Engineer: The target is large ribosomal subunit protein eL20 from Candida albicans: MSRLNEYQVIGRNLPTESVPEPKLFRMRIFAPNTVVAKSRYWYFLQKLHKVKKASGEIVSVNIISEAKPTKVKTFGIWLRYESRSGIHNMYKEYRDVTRVGAVETMYQDLAARHRARFRSIHILKVVELEKTDDVKRQYVKQFLTKDLKFPLPHRVQKSKKLFQATAPTTFY

The starting design is a 72-residue minibinder: GDGMYELMNLTKKQEKKLKKLIKNPEVTRRQVFDFARKEGKDEDNAMTVVILVAAMKSEDGSEDLNLDLDIQ

The two are predicted to dock like this:
């Protein structure tokens, strides 16, 4: 089995006269190499915003490293896979020190249990909580807070985060 | 996003109902979850529907979502 990396893939529609500076779309994708990462990027982008590979471009592809690779965390994975009998949407939890490790275990688990291949499995959401067996319950409660609406257009509430004296961008 | 409905495991009728529901900009995540439950989806499927609707409504890639695509 190929080891996975987490890739940050950024792309956009090609500029046109009506939209000379198209919006950038960033995705975090688990894949064994950049070729597969780009393929998965276009798959989801076409579904989400109908941006076709032929009329779009990839601006960058970078590997995302785990921030604290020695600390054990619980990762919750919302996933979808296709089988001969239909489509299955499910949630699985894995304990690991890295997001990538948890995702690798998830693929191995689904291959063993359901004979699901990489191509037939799509990750919808990966969430992280420390030291809890109730990651799902806590996440569901927070995500479904009674009056919470869907996100409005992105607002950067990161003025305080810019205070952190790390390298200003890791995206060069 | 019409392509994202393919990931929700809904009938065409259920998909039409959901499209009508989420056209309302005031719709809440709880309302979408409850819709999916009412249509017979278990908690995991219902959460999947909510997660995907949230992705569809995020025009600039909300940081609240962490899909196999982590849209900004």
């Amino acid at each position: 089995m190929s080891r996975l990396n987490e890739y940050q893939v950024i792309g956009r529609n090609l500029p046109t006269e009506s939209v000379p500076e198209p919006k950038l779309f960033r995705m975090r994708i688990f894949a064994p190499n950049t070729v597969v990462a780009k393929s998965r990027y276009w798959y989801f982008l076409q579904k989400l915003h109908k941006v076709k590979k032929a009329s779009g471009e990839i601006v960058s592809v970078n590997i995302i490293s785990e921030a604290k690779p020695t600390k054990v965390k619980t990762f919750g994975i919302w996933l979808r896979y296709e089988s001969r009998s239909g489509i299955h949407n499910m949630y699985k939890e894995y304990r690991d020190v890295t997001r990538v490790g948890a995702v690798e275990t998830m693929y191995q688990d689904l291959a063993a249990r359901h004979r699901a291949r990489f191509r037939s499995i799509h990750i919808l959401k990966v969430v992280e909580l420390e030291k809890t067996d109730d990651v799902k319950r806590q996440y569901v409660k927070q995500f479904l807070t009674k009056d919470l609406k869907f996100p409005l257009p992105h607002r950067v509430q990161k003025s305080k985060k810019l205070f952190q004296a790390t390298a200003p961008t890791t995206f060069y | 996003g019409d392509g994202m409905y393919e990931l929700m495991n809904l009938t065409k009728k259920q998909e039409k109902k959901l499209k009508k529901l989420i056209k309302n900009p005031e719709v809440t995540r709880r309302q979408v979850f409850d819709f999916a439950r009412k249509e017979g989806k278990d908690e995991d499927n219902a959460m999947t529907v909510v997660i995907l609707v949230a992705a569809m409504k995020s025009e600039d890639g909300s940081e609240d979502l962490n899909l196999d695509l982590d849209i900004q």

How does it sit?

Analyst: The structures are computed, so every effect on binding is a prediction, not a measurement. Binder helices 3 and 4 cover a hydrophobic surface formed by target W78, L124, F143, L144 and F150. Helix 1 lies against target K47, L48 and R80. Each variant is compared with the parent, the best design so far.

Engineer: What does D70->E do? That tail aspartate only grazes target R26 and R28.

Analyst: The modelled interaction is about the same. E70 forms a salt bridge with target K23, but the pose shifts and other contacts lapse.

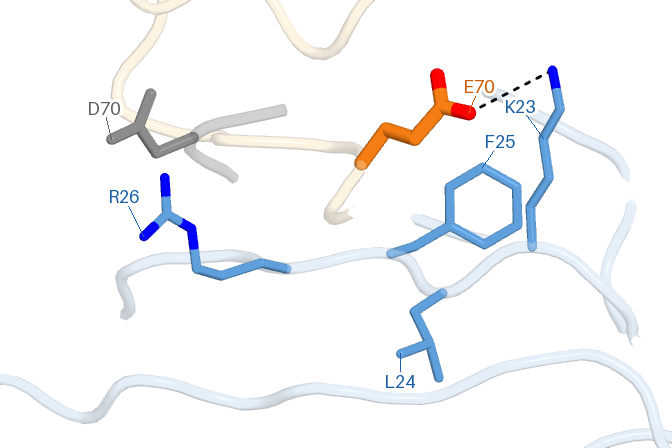
D70->E near target K23 and R26, with the old side chain gray, the new orange and target residues blue. The close-ups each come from a single predicted structure, whose polar contacts are dashed; the description keeps to bonds found in a majority of the models.

Engineer: And T48->I/D68->E/D70->E? T48, in helix 4, rests on target N89 and L124, while both aspartates skim R28.

Analyst: The modelled interaction gets slightly weaker. I48 adds target W78 and both glutamates pair with arginine, but losses elsewhere may offset that.

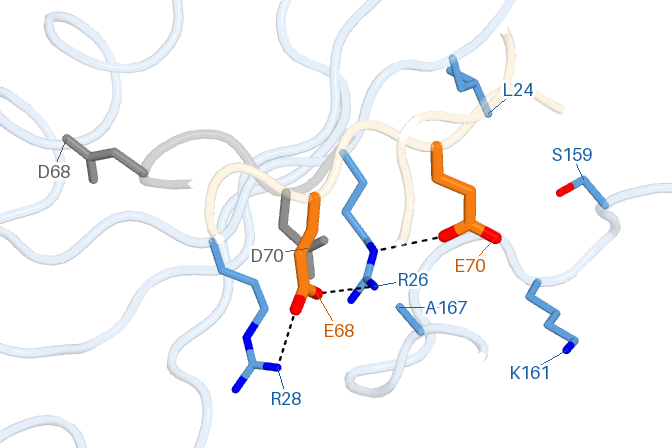
D68->E/D70->E near target R26 and R28.

Engineer: What about D68->E alone, at the edge of target R28?

Analyst: No real change is predicted. E68 bridges to target R26 and R28, but exposed charge pairs may gain little over contact with water.

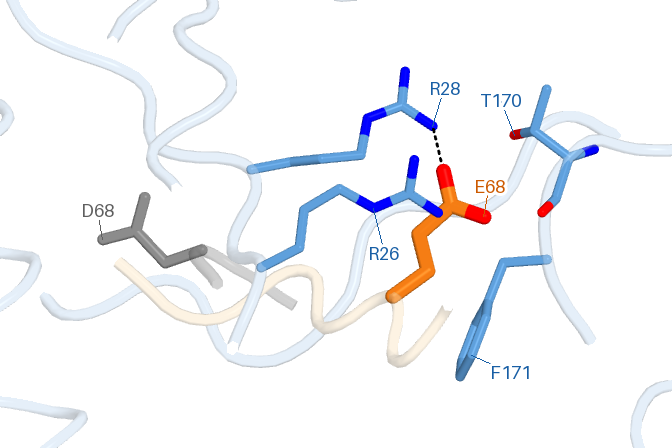
D68->E with target R26 and R28.

Engineer: Loop residue S58 brushes target H49. What follows from S58->Q?

Analyst: The modelled interaction holds level. Q58 hydrogen-bonds to target K50 through its backbone, which needs no particular side chain.

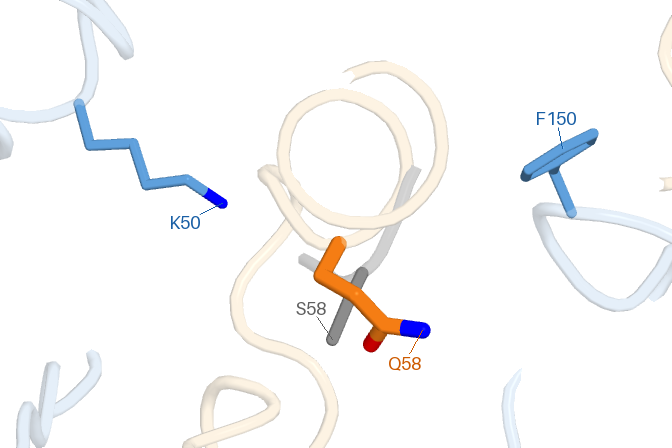
S58->Q with target K50 and F150.

Engineer: Take T48->I/D70->E, with T48 on target N89 and L124, and D70 near R26 and R28.

Analyst: The modelled interaction gets stronger, and this becomes the parent. I48 reaches target W78, and E70 pairs with K23. Since D70->E alone is neutral, isoleucine probably helps by putting hydrocarbon against the tryptophan ring. Context matters, though, as the same pair with D68->E falls slightly behind.

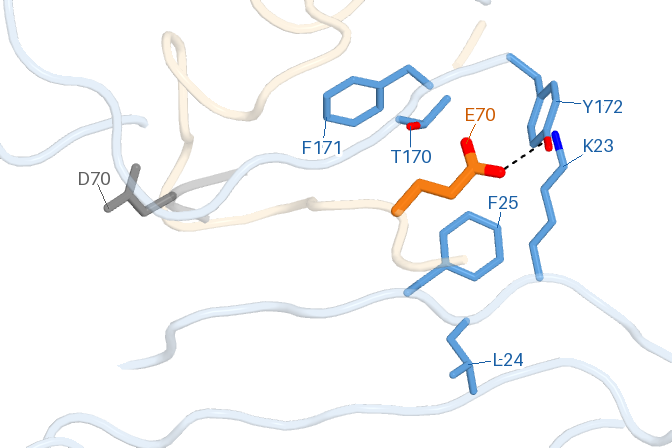
D70->E near target K23 and F25.

Engineer: Loop residue E63 now has a salt bridge with target K125. What about E63->F?

Analyst: Predicted binding hardly moves. F63 lies against target M27 and L48, perhaps trading the charge pair for packing of similar worth.

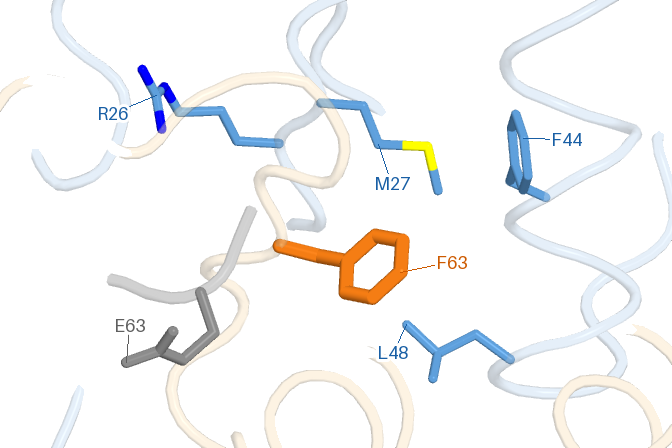
E63->F with target M27 and L48.

Engineer: And E59->K, where the loop touches target L152?

Analyst: That weakens the modelled interaction. K59 meets target P153, and binder D64 loses its salt bridge with target R26. Positive charge may suit this basic neighborhood poorly.

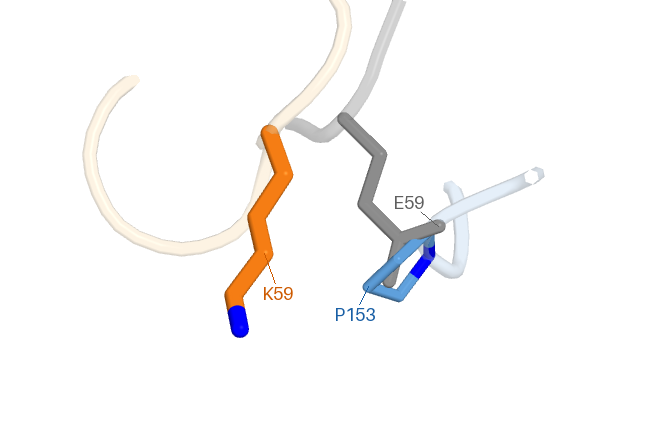
E59->K with target P153.

Engineer: Consider E63->F/N66->D/D68->E. E63 pairs with target K125, N66 hydrogen-bonds to partners including R28, L124 and V126, and D68 touches L48 and H49.

Analyst: The modelled interaction comes out weaker. F63 finds target M27, F44 and L48, D66 moves to K158 and F163, and E68 makes little contact. The lost hydrogen bonds may matter, but no single substitution can be blamed.

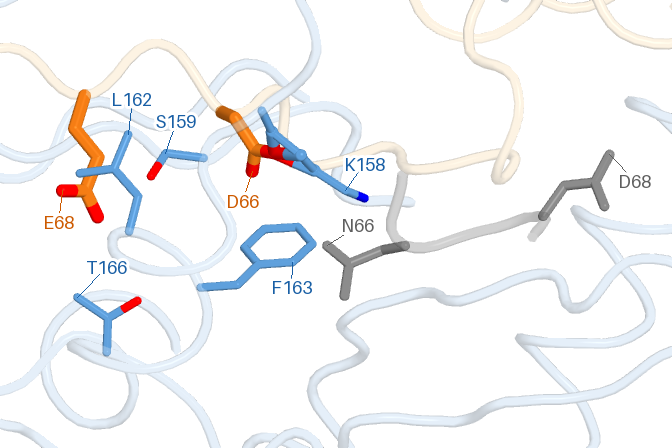
N66->D/D68->E near target K158, L162 and F163.

Engineer: How about K41->H/E63->F/D68->E? Loop residue K41 has no steady partner, and E63 and D68 sit as before.

Analyst: This gives a stronger modelled interaction and a new parent. F63 rests on target M27 and L48, while H41 and E68 hold nothing consistently. Helix 1 gains contacts with target F44, L48 and R80, so the shifted pose may contribute. Credit belongs to the combination.

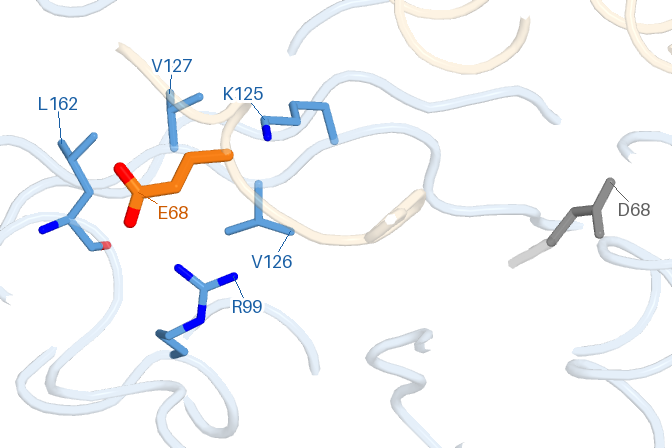
D68->E near target R99 and K125.

Engineer: What of R29->L/Q72->M? R29, in helix 3, lies across target F143, L148 and F150, and terminal Q72 is free.

Analyst: The modelled interaction gets weaker. L29 keeps those partners and M72 touches target K146, but binder M47 leaves target Y139, V140 and L144. Losing that central packing may outweigh peripheral gains.

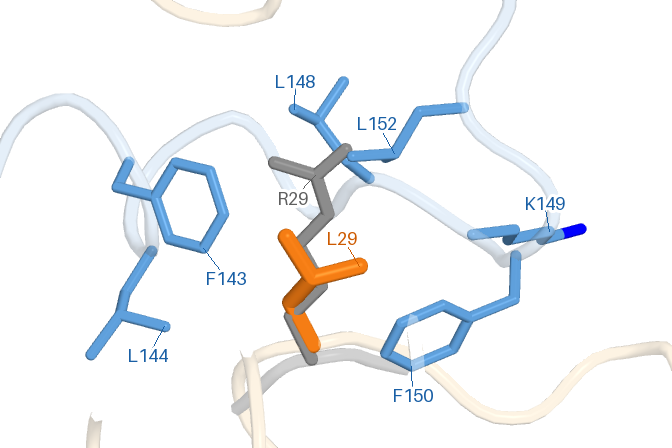
R29->L with target F143, L148 and F150.

Engineer: And F63->Y, where the ring meets target M27 and L48?

Analyst: The modelled interaction is probably weaker. Y63 only skims target M27 and others, possibly because its hydroxyl favors water over this nonpolar patch.

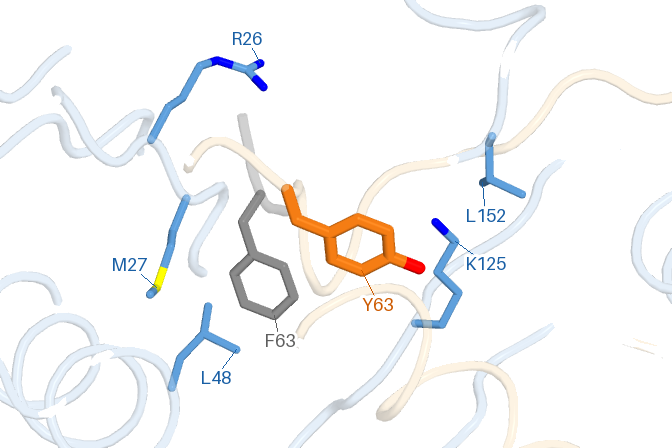
F63->Y with target M27 and L48.

Engineer: Tail residue N66 now touches target F30 and I123. What does N66->D do?

Analyst: It slightly strengthens the modelled interaction and is carried forward. D66 has no steady partner, so its own contacts offer no explanation. The effect may be indirect, as binder V50 gains target F150 and binder E59 gains target K23.

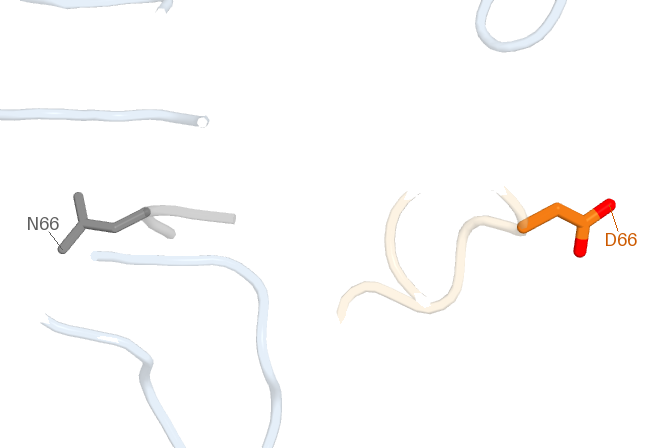
N66->D, with no target residue close enough to draw.

Engineer: In this parent F63 has no lasting contact. What about F63->N?

Analyst: Predicted binding is essentially unchanged. N63 merely brushes target R155, and the ring seems dispensable in this pose.

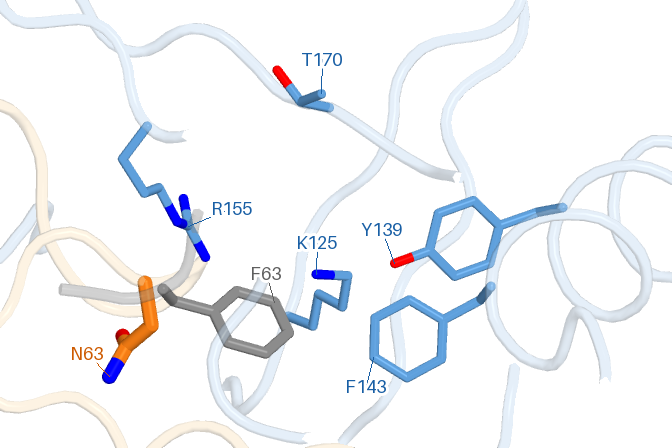
F63->N near target K125 and R155.

Engineer: Take E26->D/V50->T/K57->M. Loop residue E26 pairs with target K149. In helix 4, V50 contacts target F143, L144 and F150, and K57 leans on F150.

Analyst: A weaker modelled interaction results. D26 keeps its bridge and adds target R155, M57 stays put, and T50 loses target L144. A hydroxyl in this hydrophobic patch is a plausible cost, though it isn't isolated.

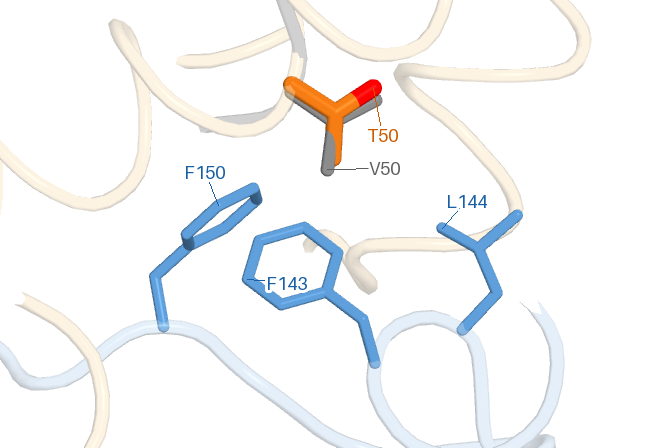
V50->T with target F143, L144 and F150.

Engineer: And F33->L, where helix 3 covers target L144?

Analyst: The modelled interaction weakens slightly. L33 still touches L144, but helix 1 loses contacts. The larger ring may help set the pose.

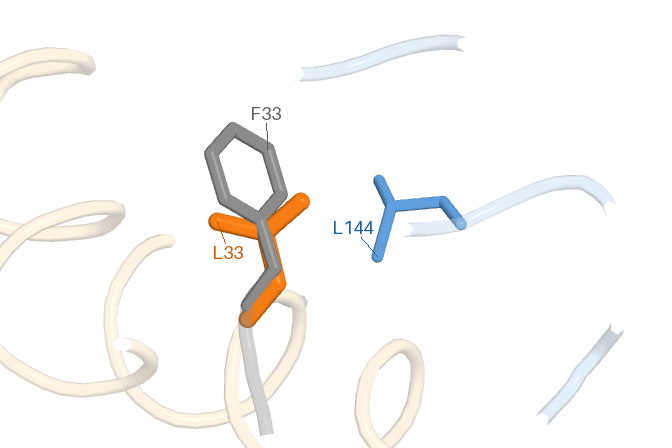
F33->L with target L144.

Engineer: Consider G3->D/D44->I/G61->L. G3, in helix 1, shares a backbone hydrogen bond with target K47. D44, in helix 4, bonds to target Y91 and K136, and loop residue G61 grazes target L48.

Analyst: The modelled interaction gets far weaker. L61 gains target M27, but D3 loses the backbone bond, and I44 keeps its packing without the hydrogen bond or salt bridge. Those polar losses probably hurt, though their shares are unknown.

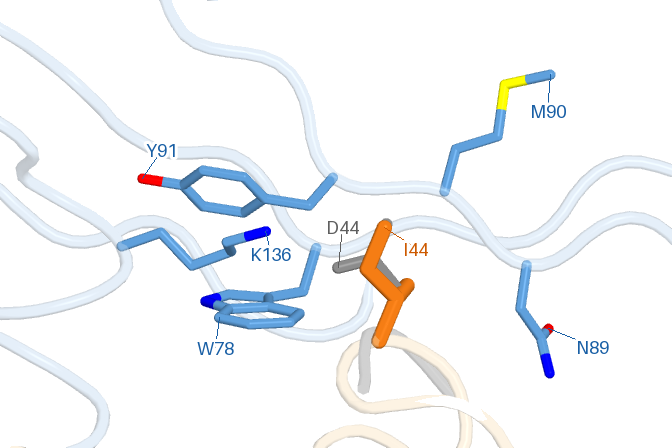
D44->I with target M90, Y91 and K136.

Engineer: What about F63->E/E68->F? F63 is unengaged, and E68 now pairs with target K125.

Analyst: Here the modelled interaction weakens. Both new residues make only glancing contact. Position 63 tolerates glutamate and asparagine in other variants, so the lost salt bridge is the likelier cause, but unproven.

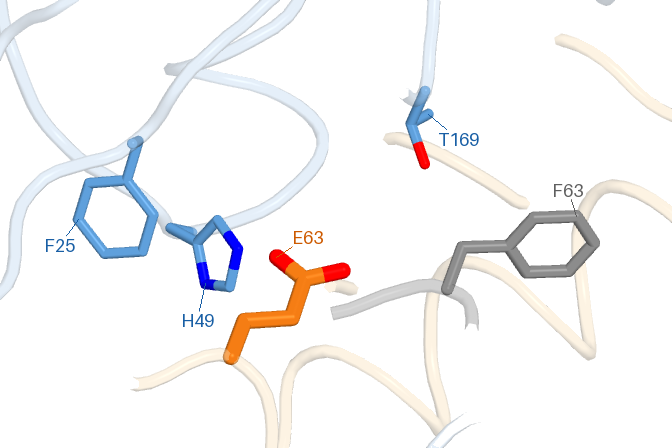
F63->E near target F25 and H49.

Engineer: And V50->I, against target F143, L144 and F150?

Analyst: The modelled interaction stays about level. I50 keeps both phenylalanines but loses L144, suggesting extra bulk is tolerated without benefit.

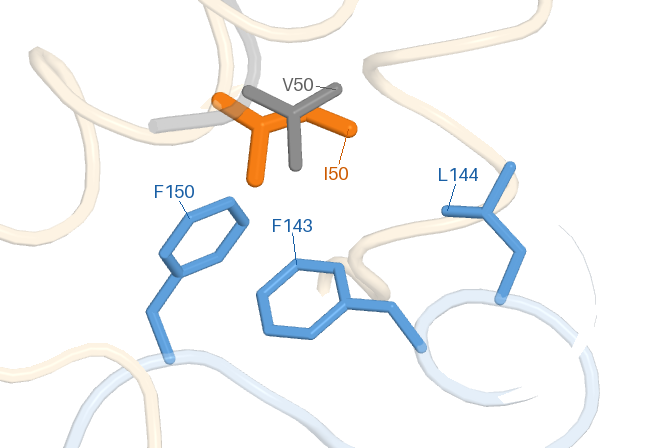
V50->I with target F143, L144 and F150.

Engineer: How does S62->N/I71->D fare? Neither tail residue has a steady partner.

Analyst: Predicted binding is much the same. N62 touches target F171 and D71 pairs with K160, perhaps offset by binder N9 losing its hydrogen bonds.

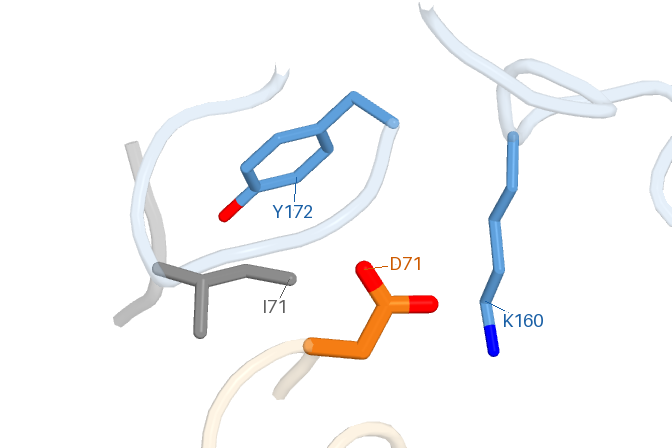
I71->D near target K160 and Y172.

Engineer: Which design is best overall?

Analyst: The one carrying K41->H/T48->I/E63->F/N66->D/D68->E/D70->E: GDGMYELMNLTKKQEKKLKKLIKNPEVTRRQVFDFARKEGHDEDNAMIVVILVAAMKSEDGSFDLDLELEIQ

Its modelled interaction is far stronger than the starting design's, with moderate confidence in the interface.

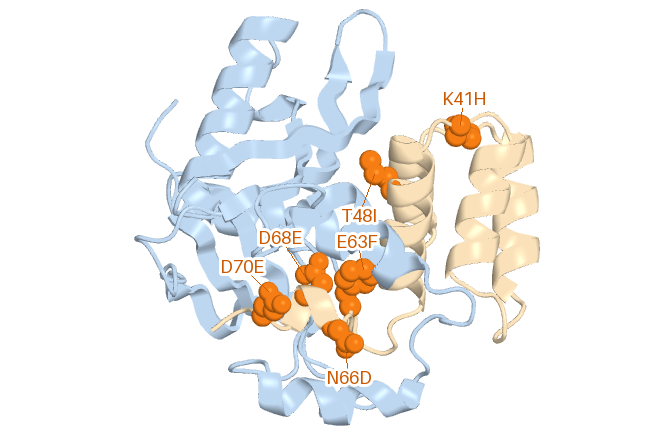
The final complex, target pale blue and binder pale orange, with side chains that differ from the start as orange spheres.

Engineer: What does this target want from a binder?

Analyst: The predictions favor a hydrophobic face on helix 4. Binder M47, I48 and I51 surround target W78, while valine or isoleucine at binder position 50 meets target F143 and F150. Helix 3 extends that face with the long side chain of R29 and the ring of F33.

Around it, they favor keeping polar partners: binder D44 with target Y91 and K136, binder E6 with target K47, and acidic binder residues 59 and 68 near target K23 and K125.

They disfavor lysine at binder position 59 and, mildly, leucine at 33. Threonine at 50 and nonpolar replacements at 29, 44 or 68 are suspect, though seen only in combinations. The tail changes partners readily, so a new contact there is a poor guide to predicted strength.